# Filling a mixed greasy and charged groove on thiamine-phosphate synthase

The target is a bacterial thiamine-phosphate synthase, an enzyme that joins the two halves of thiamine phosphate. The binder is a small protein whose first two helices lie against it. The site poses a mixed problem: greasy side chains sit beside acids, bases and exposed backbone groups, so a binder has to bury oil without leaving polar groups unpaired. The structures are all modelled, and every effect on binding is read from how a structure prediction model scores the interface; nothing here is measured.

Target sequence: MNELIRGLYAIADTHLLPHQDLGNAVALALLGGASLIQYRDKSQEEKRRYQEAKSLQQICRQHQVPLIINDDTLLAAEIGADGVHLGRDDLAPSSARQILGADAIIGVSCYNELARAIAAEQAGADYVAFGRFFPSRTKPEAIQASLELLREARKKLKLPIVAIGGITTENAPQVIEAGANAVAIIGGLFKSQDIRATAAAYQQQFLSQHLPAPHSF

Starting binder: MTKIEKILSALFRAMHSLVQARKEYHRRFGGGNPEVEDAFDEQFSILRKLIKAAMKIKKELNS

Predicted complex (target, then binder):
């Protein structure tokens, strides 16, 4: 489990990607070395969402990379996705586990709240996500999770930590060094001029970074 | 525990069983039979509708 949740976590958000480009964009992110893919569609278009998620599942399976469905545990069950990512208003992690089973990846949005992450770990989540860490080019004013939060979370949590929000290849080393196991990227990847090269650049930050692990003997 | 919560728990277990059955089918037989794949898709769709209906009823009872 921990090995799967490390590196570039690419979030394919249909708000940013034309629907006809979705599969190709995800394939390029995978060729660049993305470690996880999330399908994120906030619409109510159930038939299209099903068809898109199912198509992405096939692409992700070909690359042996997990597909995570944002918010929608039932869609994840329907297409046989590898997991689900849950926010505040979604099914509880225990209900998602009951539906998806023991081997599913269940992630939880914890914003800037360490207590929420501790509760998610106790509820059986497989990873937690904190954000937003940096202003983005499109949303320069945002609530920030601090690097100090990450350092504290790394000490208190056993599960993988995903950092999201305003992360670029230039600032990614800061969150990785503070304890993030993965960085989640949306527009910085999928709106980039070269998705494959950009994915590779993010993934390189994990090869050049030395995550703190005790040299226990 | 309420009666609608018992129904939801049962529907969640049914969904879980369907997930496991399709996983086992794919693992043992490789999948790909269109009739079987369509049948799984149909069962998931119907079960999702039941779960959403039960969740709506629960929300209305708690309002």
């Amino acid at each position: 489990m921990n090995e799967l949740i490390r590196g570039l976590y690419a979030i394919a958000d249909t708000h940013l990607l034309p629907h006809q480009d979705l599969g190709n964009a995800v394939a390029l992110a995978l060729l660049g070395g993305a470690s996880l893919i999330q399908y994120r569609d906030k619409s109510q278009e159930e038939k299209r969402r099903y068809q898109e998620a199912k198509s992405l599942q096939q692409i992700c399976r070909q690359h042996q990379v997990p597909l995570i469905i944002n918010d929608d545990t039932l869609l994840a069950a329907e297409i046989g996705a590898d997991g689900v990512h849950l926010g505040r208003d979604d099914l509880a992690p225990s209900s998602a586990r009951q539906i998806l089973g023991a081997d599913a990846i269940i992630g939880v949005s914890c914003y800037n709240e360490l207590a929420r992450a501790i509760a998610a770990e106790q509820a059986g989540a497989d990873y937690v996500a904190f954000g937003r860490f940096f202003p983005s080019r499109t949303k320069p004013e945002a609530i920030q999770a601090s690097l100090e939060l990450l350092r504290e979370a790394r000490k208190k949590l056993k599960l993988p930590i995903v950092a999201i929000g305003g992360i670029t290849t230039e600032n990614a080393p800061q969150v990785i060094e503070a304890g993030a196991n993965a960085v989640a990227i949306i527009g910085g990847l999928f709106k980039s001029q070269d998705i494959r090269a950009t994915a590779a650049a993010y993934q390189q930050q994990f090869l050049s970074q030395h995550l703190p692990a005790p040299h226990s003997f | 525990m309420t009666k609608i919560e018992k129904i939801l728990s049962a529907l969640f277990r049914a969904m879980h069983s369907l997930v496991q059955a399709r996983k086992e089918y794919h693992r043992r037989f490789g999948g790909g039979n269109p009739e079987v794949e369509d049948a799984f898709d149909e069962q998931f769709s119907i079960l999702r509708k039941l779960i959403k209906a039960a969740m709506k009823i629960k929300k209305e009872l708690n309002s």

In the starting model, helix 1 of the binder lays Phe12, Met15, His16 and Val19 along target residues Ala77, Ser95, Gln98 and Ile99. The side chains of His16 and Arg22 hydrogen-bond to target backbone, and Lys23 pairs with target Asp103. On helix 2, Asp41 meets target Tyr50 and Lys54, Phe44 covers Ala77 and Glu78, Arg48 and Lys52 pair with target acids, and Ile51 rests on target Leu74. Each variant below is compared with the template, meaning the best design so far.

## 1. R22L

Arg22 sits on helix 1, where its side chain hydrogen-bonds to the target backbone at Ala77 and Glu78. The substitution replaces it with leucine.

Carrying R22L, the complex with the target is predicted to be less stable than the template, which stays unchanged. Leu22 only grazes Ala77 and Glu78. Leucine cannot hydrogen-bond through its side chain, so the likely cost is the lost polar pairing with that backbone.

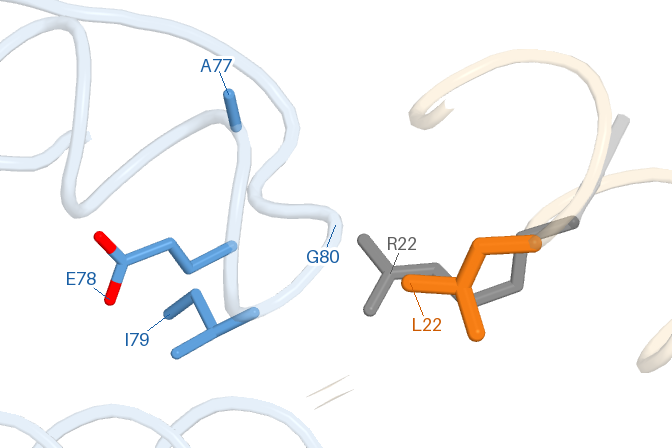
Close-up of R22L, with the old side chain in gray, the new one in orange and target residues Ala77, Glu78, Ile79 and Gly80 in blue. In every panel, a dashed line is a polar contact in that particular model; the text counts only contacts that most of the models share.

## 2. S9T, R22Q and K23R

All three positions are on helix 1. Ser9 lightly touches target Gln98, Arg22 bonds to the backbone of Ala77 and Glu78, and Lys23 forms a salt bridge with Asp103.

The binder bearing S9T, R22Q and K23R is predicted to stick to the target far worse than the template, so none of the three is kept. Thr9 touches Gln98 as lightly as serine did, Gln22 just brushes Glu78, and Arg23 finds no steady partner. His16 also loses its bond to the Gln98 backbone, and Arg48 its packing on Glu78. Glutamine is polar but shorter than arginine, which may explain part of the loss; the three effects cannot be separated.

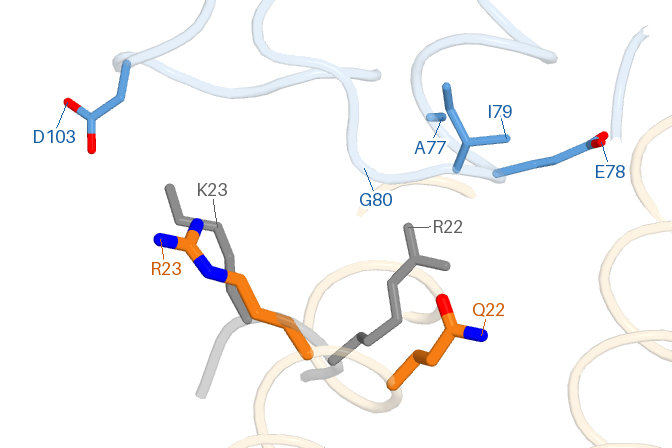
Close-up of R22Q and K23R beside target residues Ala77, Glu78, Ile79, Gly80 and Asp103.

## 3. S9A, Q20T and I51Y

Ser9 and Gln20, on helix 1, make only light contact, with target Gln98 and with Leu100 and Gly101 respectively. Ile51, on helix 2, packs against target Leu74.

If S9A, Q20T and I51Y are introduced, the computed verdict for binding is a large impairment, and the template stands. The model no longer places these residues reliably against the target, so there are no new contacts to interpret. Tyrosine is much bulkier than isoleucine and may not fit beside Leu74, but the variant does not isolate that substitution.

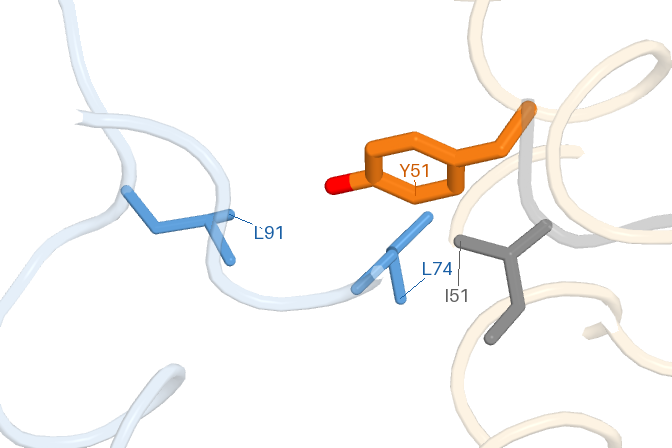
Close-up of I51Y beside target residues Leu74 and Leu91.

## 4. F12Y

Phe12, on helix 1, packs against target Ser95, Gln98 and Ile99. The substitution keeps the aromatic ring and adds a hydroxyl group.

Carrying F12Y, the complex with the target is predicted to be about as stable as the template, and phenylalanine is retained. Tyr12 packs against the same three residues. The shared ring probably accounts for the tie, with the hydroxyl adding no visible contact.

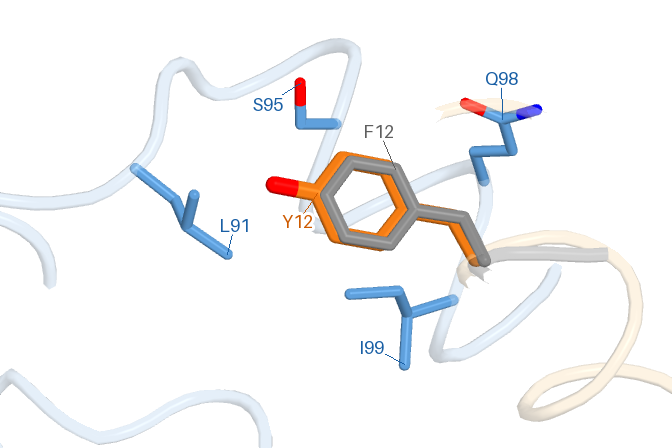
Close-up of F12Y beside target residues Leu91, Ser95, Gln98 and Ile99.

## 5. S9A, F12E and K23R

This variant changes three helix 1 residues: Ser9, which skims target Gln98; Phe12, which covers Ser95, Gln98 and Ile99; and Lys23, which pairs with Asp103.

The binder bearing S9A, F12E and K23R is predicted to stick to the target far worse than the template, and it is set aside. Glu12 packs on Ile99 alone, Arg23 merely grazes Leu100, and Ala9 still skims Gln98. Away from the edits, Arg48 loses its packing on Glu78. A charged side chain suits greasy Ile99 poorly, which is a plausible contributor, though the blame cannot be divided among the three.

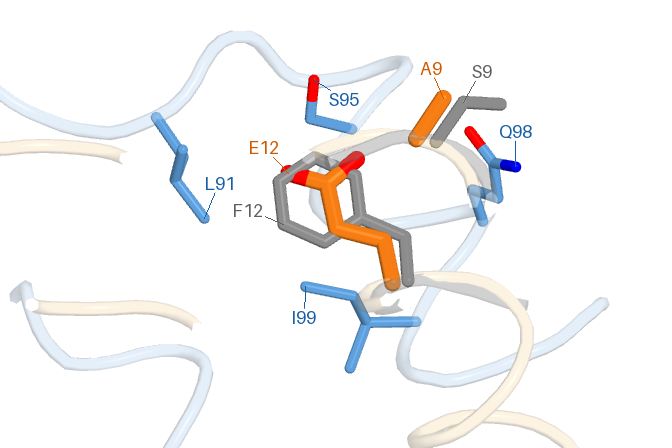
Close-up of F12E and S9A beside target residues Leu91, Ser95, Gln98 and Ile99.

## 6. V19I

Val19, on helix 1, packs against target Ala77. Isoleucine is equally greasy and one carbon larger.

If V19I is introduced, the predicted verdict for binding is improvement, and Ile19 joins the template. It now packs on Ala77, Ile99 and Leu100. Nearby, Ser9 gains a hydrogen bond to Gln98 and Met15 reaches Leu74, while His16 keeps its bond to the Ile99 backbone but loses the one at Gln98. The extra greasy surface is the likely benefit.

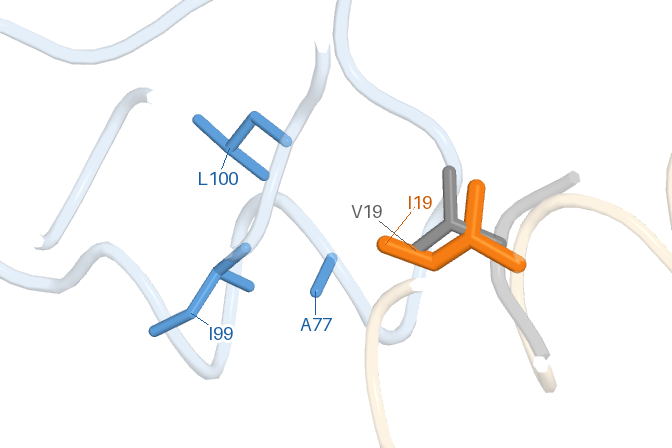
Close-up of V19I beside target residues Ala77, Ile99 and Leu100.

## 7. F12A, M15Y and H16K

Three neighbors on helix 1 change together. Phe12 packs on target Ser95, Gln98 and Ile99; Met15 on Leu74, Ala77 and Ile99; His16 packs on Ile99 and bonds to its backbone.

Carrying F12A, M15Y and H16K, the complex with the target is predicted to be less stable than the template, which is kept. The whole pose shifts. Ala12 still meets its three residues, Tyr15 loses Ala77, and Lys16 packs on Gln98 instead of Ile99. Leu8, Lys52 and Met55 gain packing on Leu91, Leu74 and Asp90, but Ser9 loses its hydrogen bond and Ile19 its contact with Ala77 and Ile99. Alanine's small size may weaken the greasy seam, yet the shift hides each substitution's share.

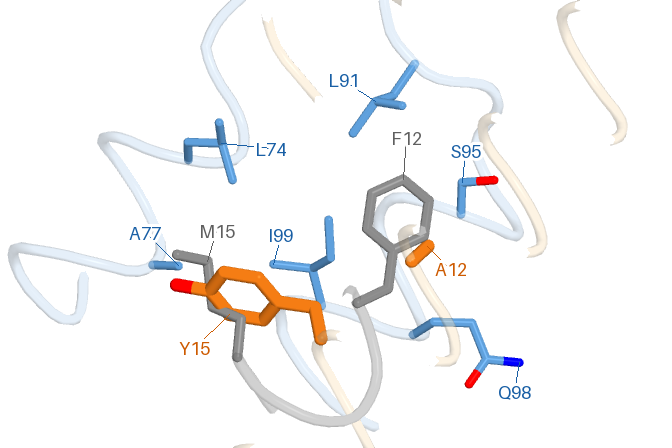
Close-up of F12A and M15Y beside target residues Leu74, Ala77, Leu91, Ser95, Gln98 and Ile99.

## 8. H16L, I19G and R22L

Again three helix 1 positions change. His16 packs on target Ile99 and bonds to its backbone, Ile19 covers Ala77, Ile99 and Leu100, and Arg22 bonds to the backbone of Ala77 and Glu78.

The binder bearing H16L, I19G and R22L is predicted to stick to the target far worse than the template, which carries on unaltered. Leu16 still packs on Ile99, but Gly19 has no steady contact and Leu22 barely reaches Glu78. Ser9 loses its bond to Gln98. Asp41 gains packing on Tyr50, and Arg48 no longer crowds target Arg49, a like charge. Glycine has no side chain to bury, so an emptied position 19 is one probable cause among several.

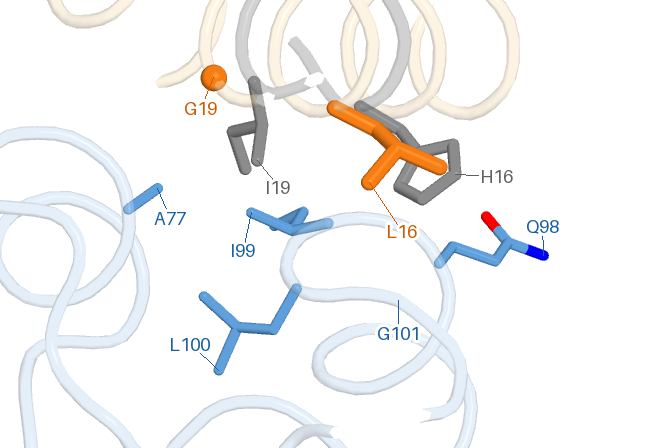
Close-up of H16L and I19G beside target residues Ala77, Gln98, Ile99, Leu100 and Gly101.

## 9. S9D, S45A and K52L

Ser9, on helix 1, hydrogen-bonds to target Gln98 through both backbone and side chain. On helix 2, Ser45 has no steady contact and Lys52 forms a salt bridge with target Glu46.

If S9D, S45A and K52L are introduced, the modelled verdict for binding is improvement, and all three enter the template. Asp9 keeps a side-chain bond to Gln98, Ala45 lightly touches Glu78, and Leu52 gives up the salt bridge to pack on Leu74. Matching a greasy side chain to a greasy neighbor may help, but the gain belongs to the trio.

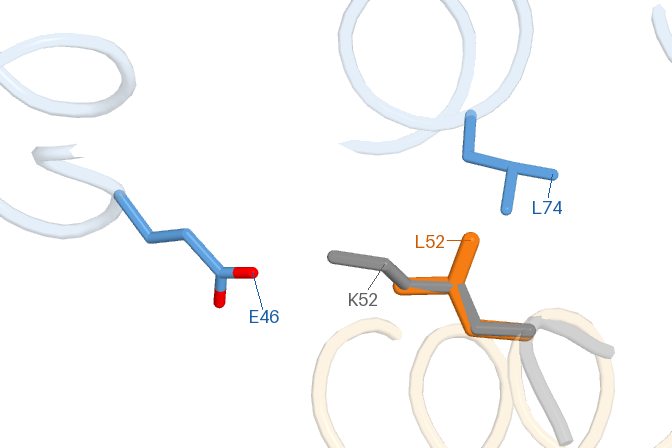
Close-up of K52L beside target residues Glu46 and Leu74.

## 10. D9N, F12Y and F29Y

All three positions are on helix 1. Asp9 hydrogen-bonds to target Gln98, Phe12 packs on Ser95, Gln98 and Ile99, and Phe29 has no steady target contact.

Carrying D9N, F12Y and F29Y, the complex with the target is predicted to be about as stable as the template, so the template is left alone. Asn9 now only skims Gln98, Tyr12 holds the same packing as phenylalanine, and Tyr29 remains without a contact. The preserved ring at position 12 fits the tie; why the weaker contact at position 9 carries no visible cost is unclear.

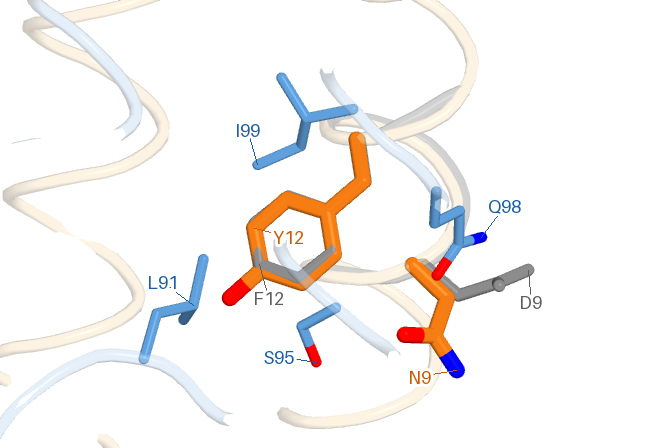
Close-up of F12Y and D9N beside target residues Leu91, Ser95, Gln98 and Ile99.

## 11. F12A, I19T and M55E

Phe12 and Ile19, on helix 1, pack along target Ala77, Ser95, Gln98, Ile99 and Leu100. Met55, on helix 2, packs on target Leu91.

The binder bearing F12A, I19T and M55E is predicted to stick to the target far worse than the template, and no part of it is adopted. Ala12 loses Ser95, Thr19 grazes Ala77 and Ile99, and Glu55 only skims Leu91. Arg22 drops its bond to the Ala77 backbone and comes close to target Lys54, a like charge. Smaller or more polar side chains cover less greasy surface, a reasonable explanation for the group as a whole.

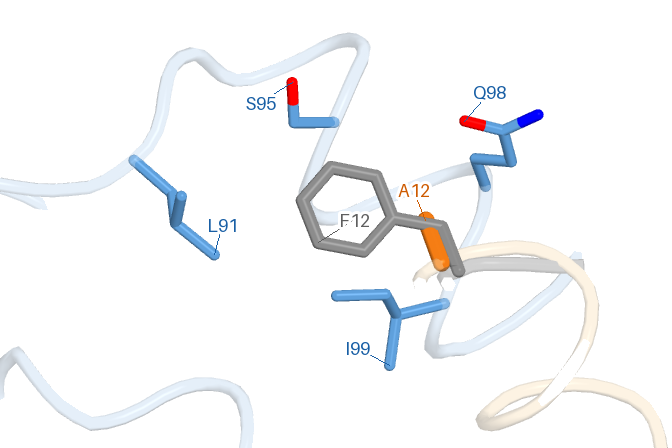
Close-up of F12A beside target residues Leu91, Ser95, Gln98 and Ile99.

## 12. K3P, R13N and G31T

Lys3, on helix 1, and Gly31, in the loop after it, have no steady contact with the target. Arg13, on helix 1, slightly touches target Gln98.

If K3P, R13N and G31T are introduced, the expected verdict for binding is improvement, and the template takes up all three. Asn13 hydrogen-bonds to Gln98, and the backbone of Asp9 gains a bond to the same residue. Pairing polar asparagine with polar glutamine is a sensible source of the gain. Pro3 and Thr31 still touch nothing, so the contacts cannot say whether they matter.

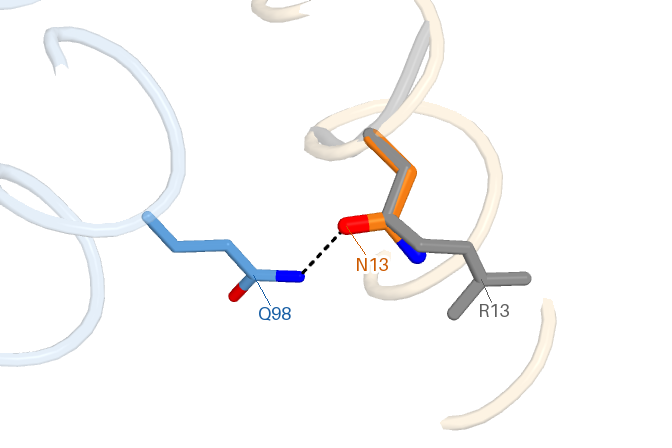
Close-up of R13N beside target residue Gln98.

## 13. F12Y, I19L and D41W

On helix 1, Phe12 packs on target Ser95, Gln98 and Ile99, and Ile19 on Ala77, Ile99 and Leu100. On helix 2, Asp41 hydrogen-bonds to Tyr50 and forms a salt bridge with Lys54.

Carrying F12Y, I19L and D41W, the complex with the target is predicted to be less stable than the template, which remains in place. Tyr12 keeps its packing, but Leu19 holds only Ala77, and Trp41 packs on Tyr50 without the salt bridge. Leucine is as greasy as isoleucine but shaped differently, so a poorer fit at position 19 may contribute; D41W remains an equally open suspect.

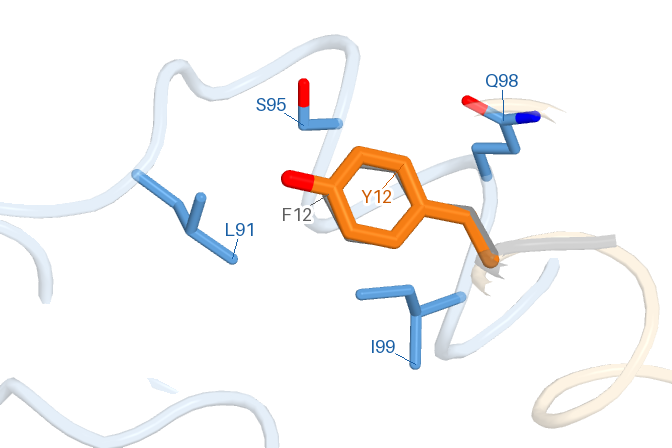
Close-up of F12Y beside target residues Leu91, Ser95, Gln98 and Ile99.

## 14. D41Y

Asp41, on helix 2, hydrogen-bonds to target Tyr50 and pairs with the positive charge of target Lys54. Tyrosine replaces the acid with an aromatic ring.

The binder bearing D41Y is predicted to stick to the target about as well as the template, and aspartate stays. Tyr41 packs on Tyr50, while Arg48 loses its packing on Glu78. Contact between the two aromatic residues may make up for the lost charge pair.

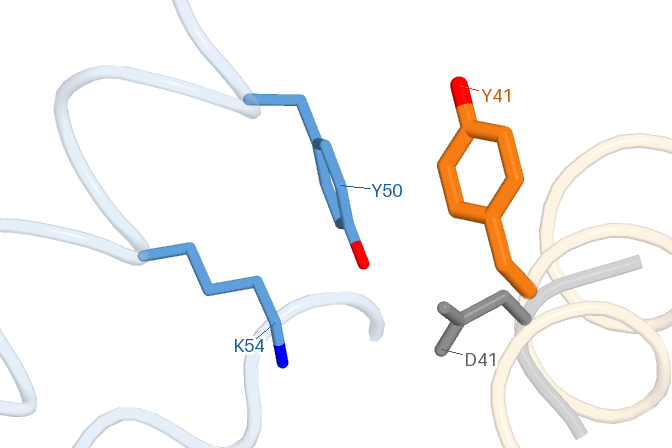
Close-up of D41Y beside target residues Tyr50 and Lys54.

## 15. D41W, F44H and L52I

These substitutions all fall on helix 2. Asp41 engages target Tyr50 and Lys54, Phe44 packs on Ala77 and Glu78, and Leu52 packs on Leu74.

If D41W, F44H and L52I are introduced, the predicted verdict for binding is a large impairment, and the template is unchanged. Trp41 packs on Tyr50 and Glu78, His44 keeps Glu78 but loses Ala77, and Ile52 barely meets Leu74. Histidine is more polar than phenylalanine and suits Ala77 less well, which may be part of the cost; the three changes remain entangled.

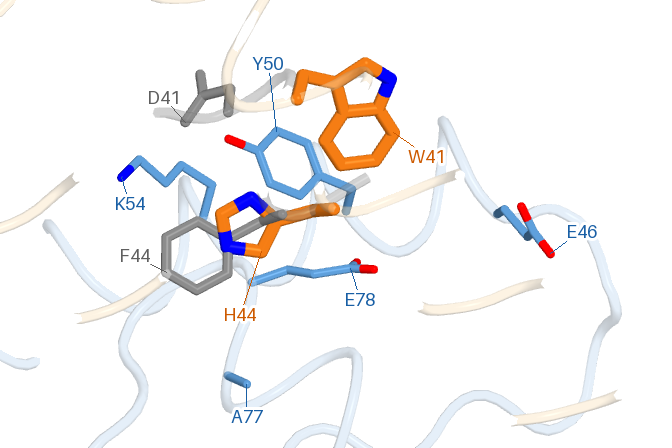
Close-up of D41W and F44H beside target residues Glu46, Tyr50, Lys54, Ala77 and Glu78.

## 16. D9N, N13D and E24S

On helix 1, Asp9 bonds to target Gln98 through backbone and side chain, Asn13 also hydrogen-bonds to Gln98, and Glu24 has no steady contact.

Carrying D9N, N13D and E24S, the complex with the target is predicted to be about as stable as the template, which is not replaced. Asn9 and Asp13 keep every hydrogen bond to Gln98, and Ser24 still touches nothing. Both amide and acid side chains can hydrogen-bond to glutamine, which probably explains the tie.

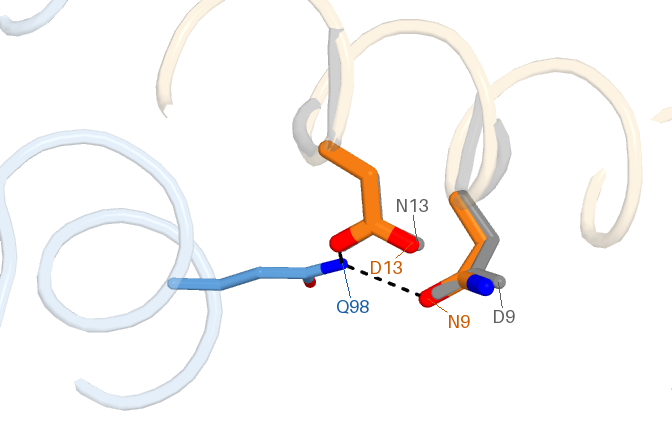
Close-up of D9N and N13D beside target residue Gln98.

## 17. H16Y

His16, on helix 1, packs on target Ile99 and hydrogen-bonds to its backbone. Tyrosine is larger and also aromatic.

The binder bearing H16Y is predicted to stick to the target about as well as the template, so histidine stays. Tyr16 packs on Ile99 and Gly101 but no longer makes the backbone bond. The wider packing may offset that loss.

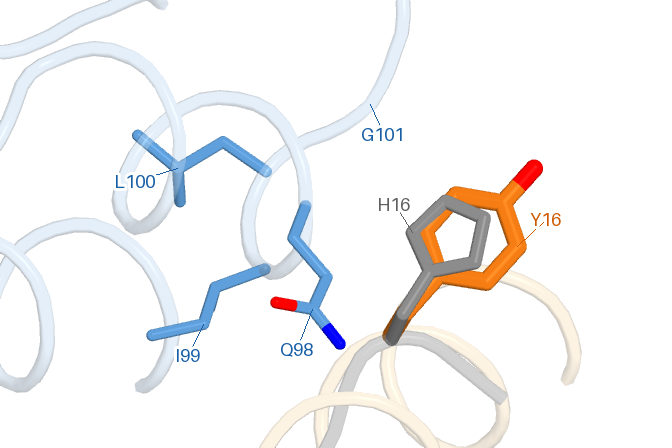
Close-up of H16Y beside target residues Gln98, Ile99, Leu100 and Gly101.

## The final design

The best design is the template from variant 12. It carries K3P, S9D, R13N, V19I, G31T, S45A and K52L, and is predicted to bind far better than the starting binder.

Final binder: MTPIEKILDALFNAMHSLIQARKEYHRRFGTGNPEVEDAFDEQFAILRKLILAAMKIKKELNS

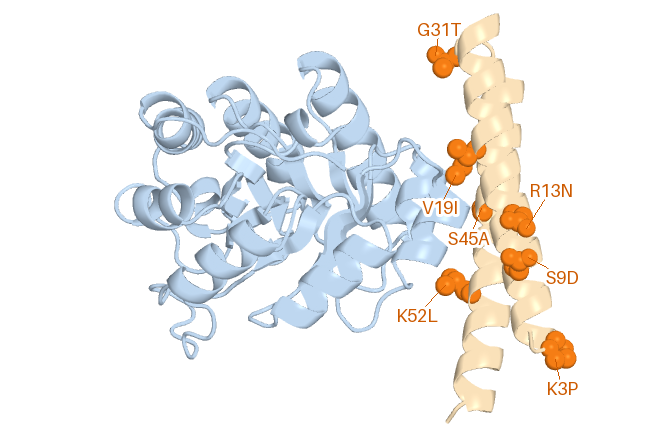
The whole final complex, with the target in pale blue, the binder in pale orange and the side chains that differ from the start shown as orange spheres.

## What this target wants from a binder

The predictions favor a greasy seam on helix 1. Position 12 wants an aromatic ring, with phenylalanine and tyrosine equivalent when tested alone; alanine and glutamate appear only in losing combinations. Position 19 wants isoleucine, which beats valine on its own, while glycine, threonine and leucine all lose in company. On helix 2, Phe44, Ile51, Leu52 and Met55 extend the seam over target Ala77, Leu74 and Leu91, though no variant tests any of them singly.

Polar contacts matter where they meet a partner. Arg22 has the clearest case, since replacing it with leucine alone weakens predicted binding. Positions 9 and 13 suit side chains that can hydrogen-bond to target Gln98, and acid or amide seems to serve at either. Positions 16 and 41 are more tolerant: tyrosine alone matches His16 and Asp41, despite the polar contacts it gives up.

What to avoid, on these predictions, is losing Arg22 and, less certainly, shrinking or charging the greasy seam. Lys23 remains an open question: K23R occurs only in losing groups, and the final model shows no steady contact for Lys23 itself.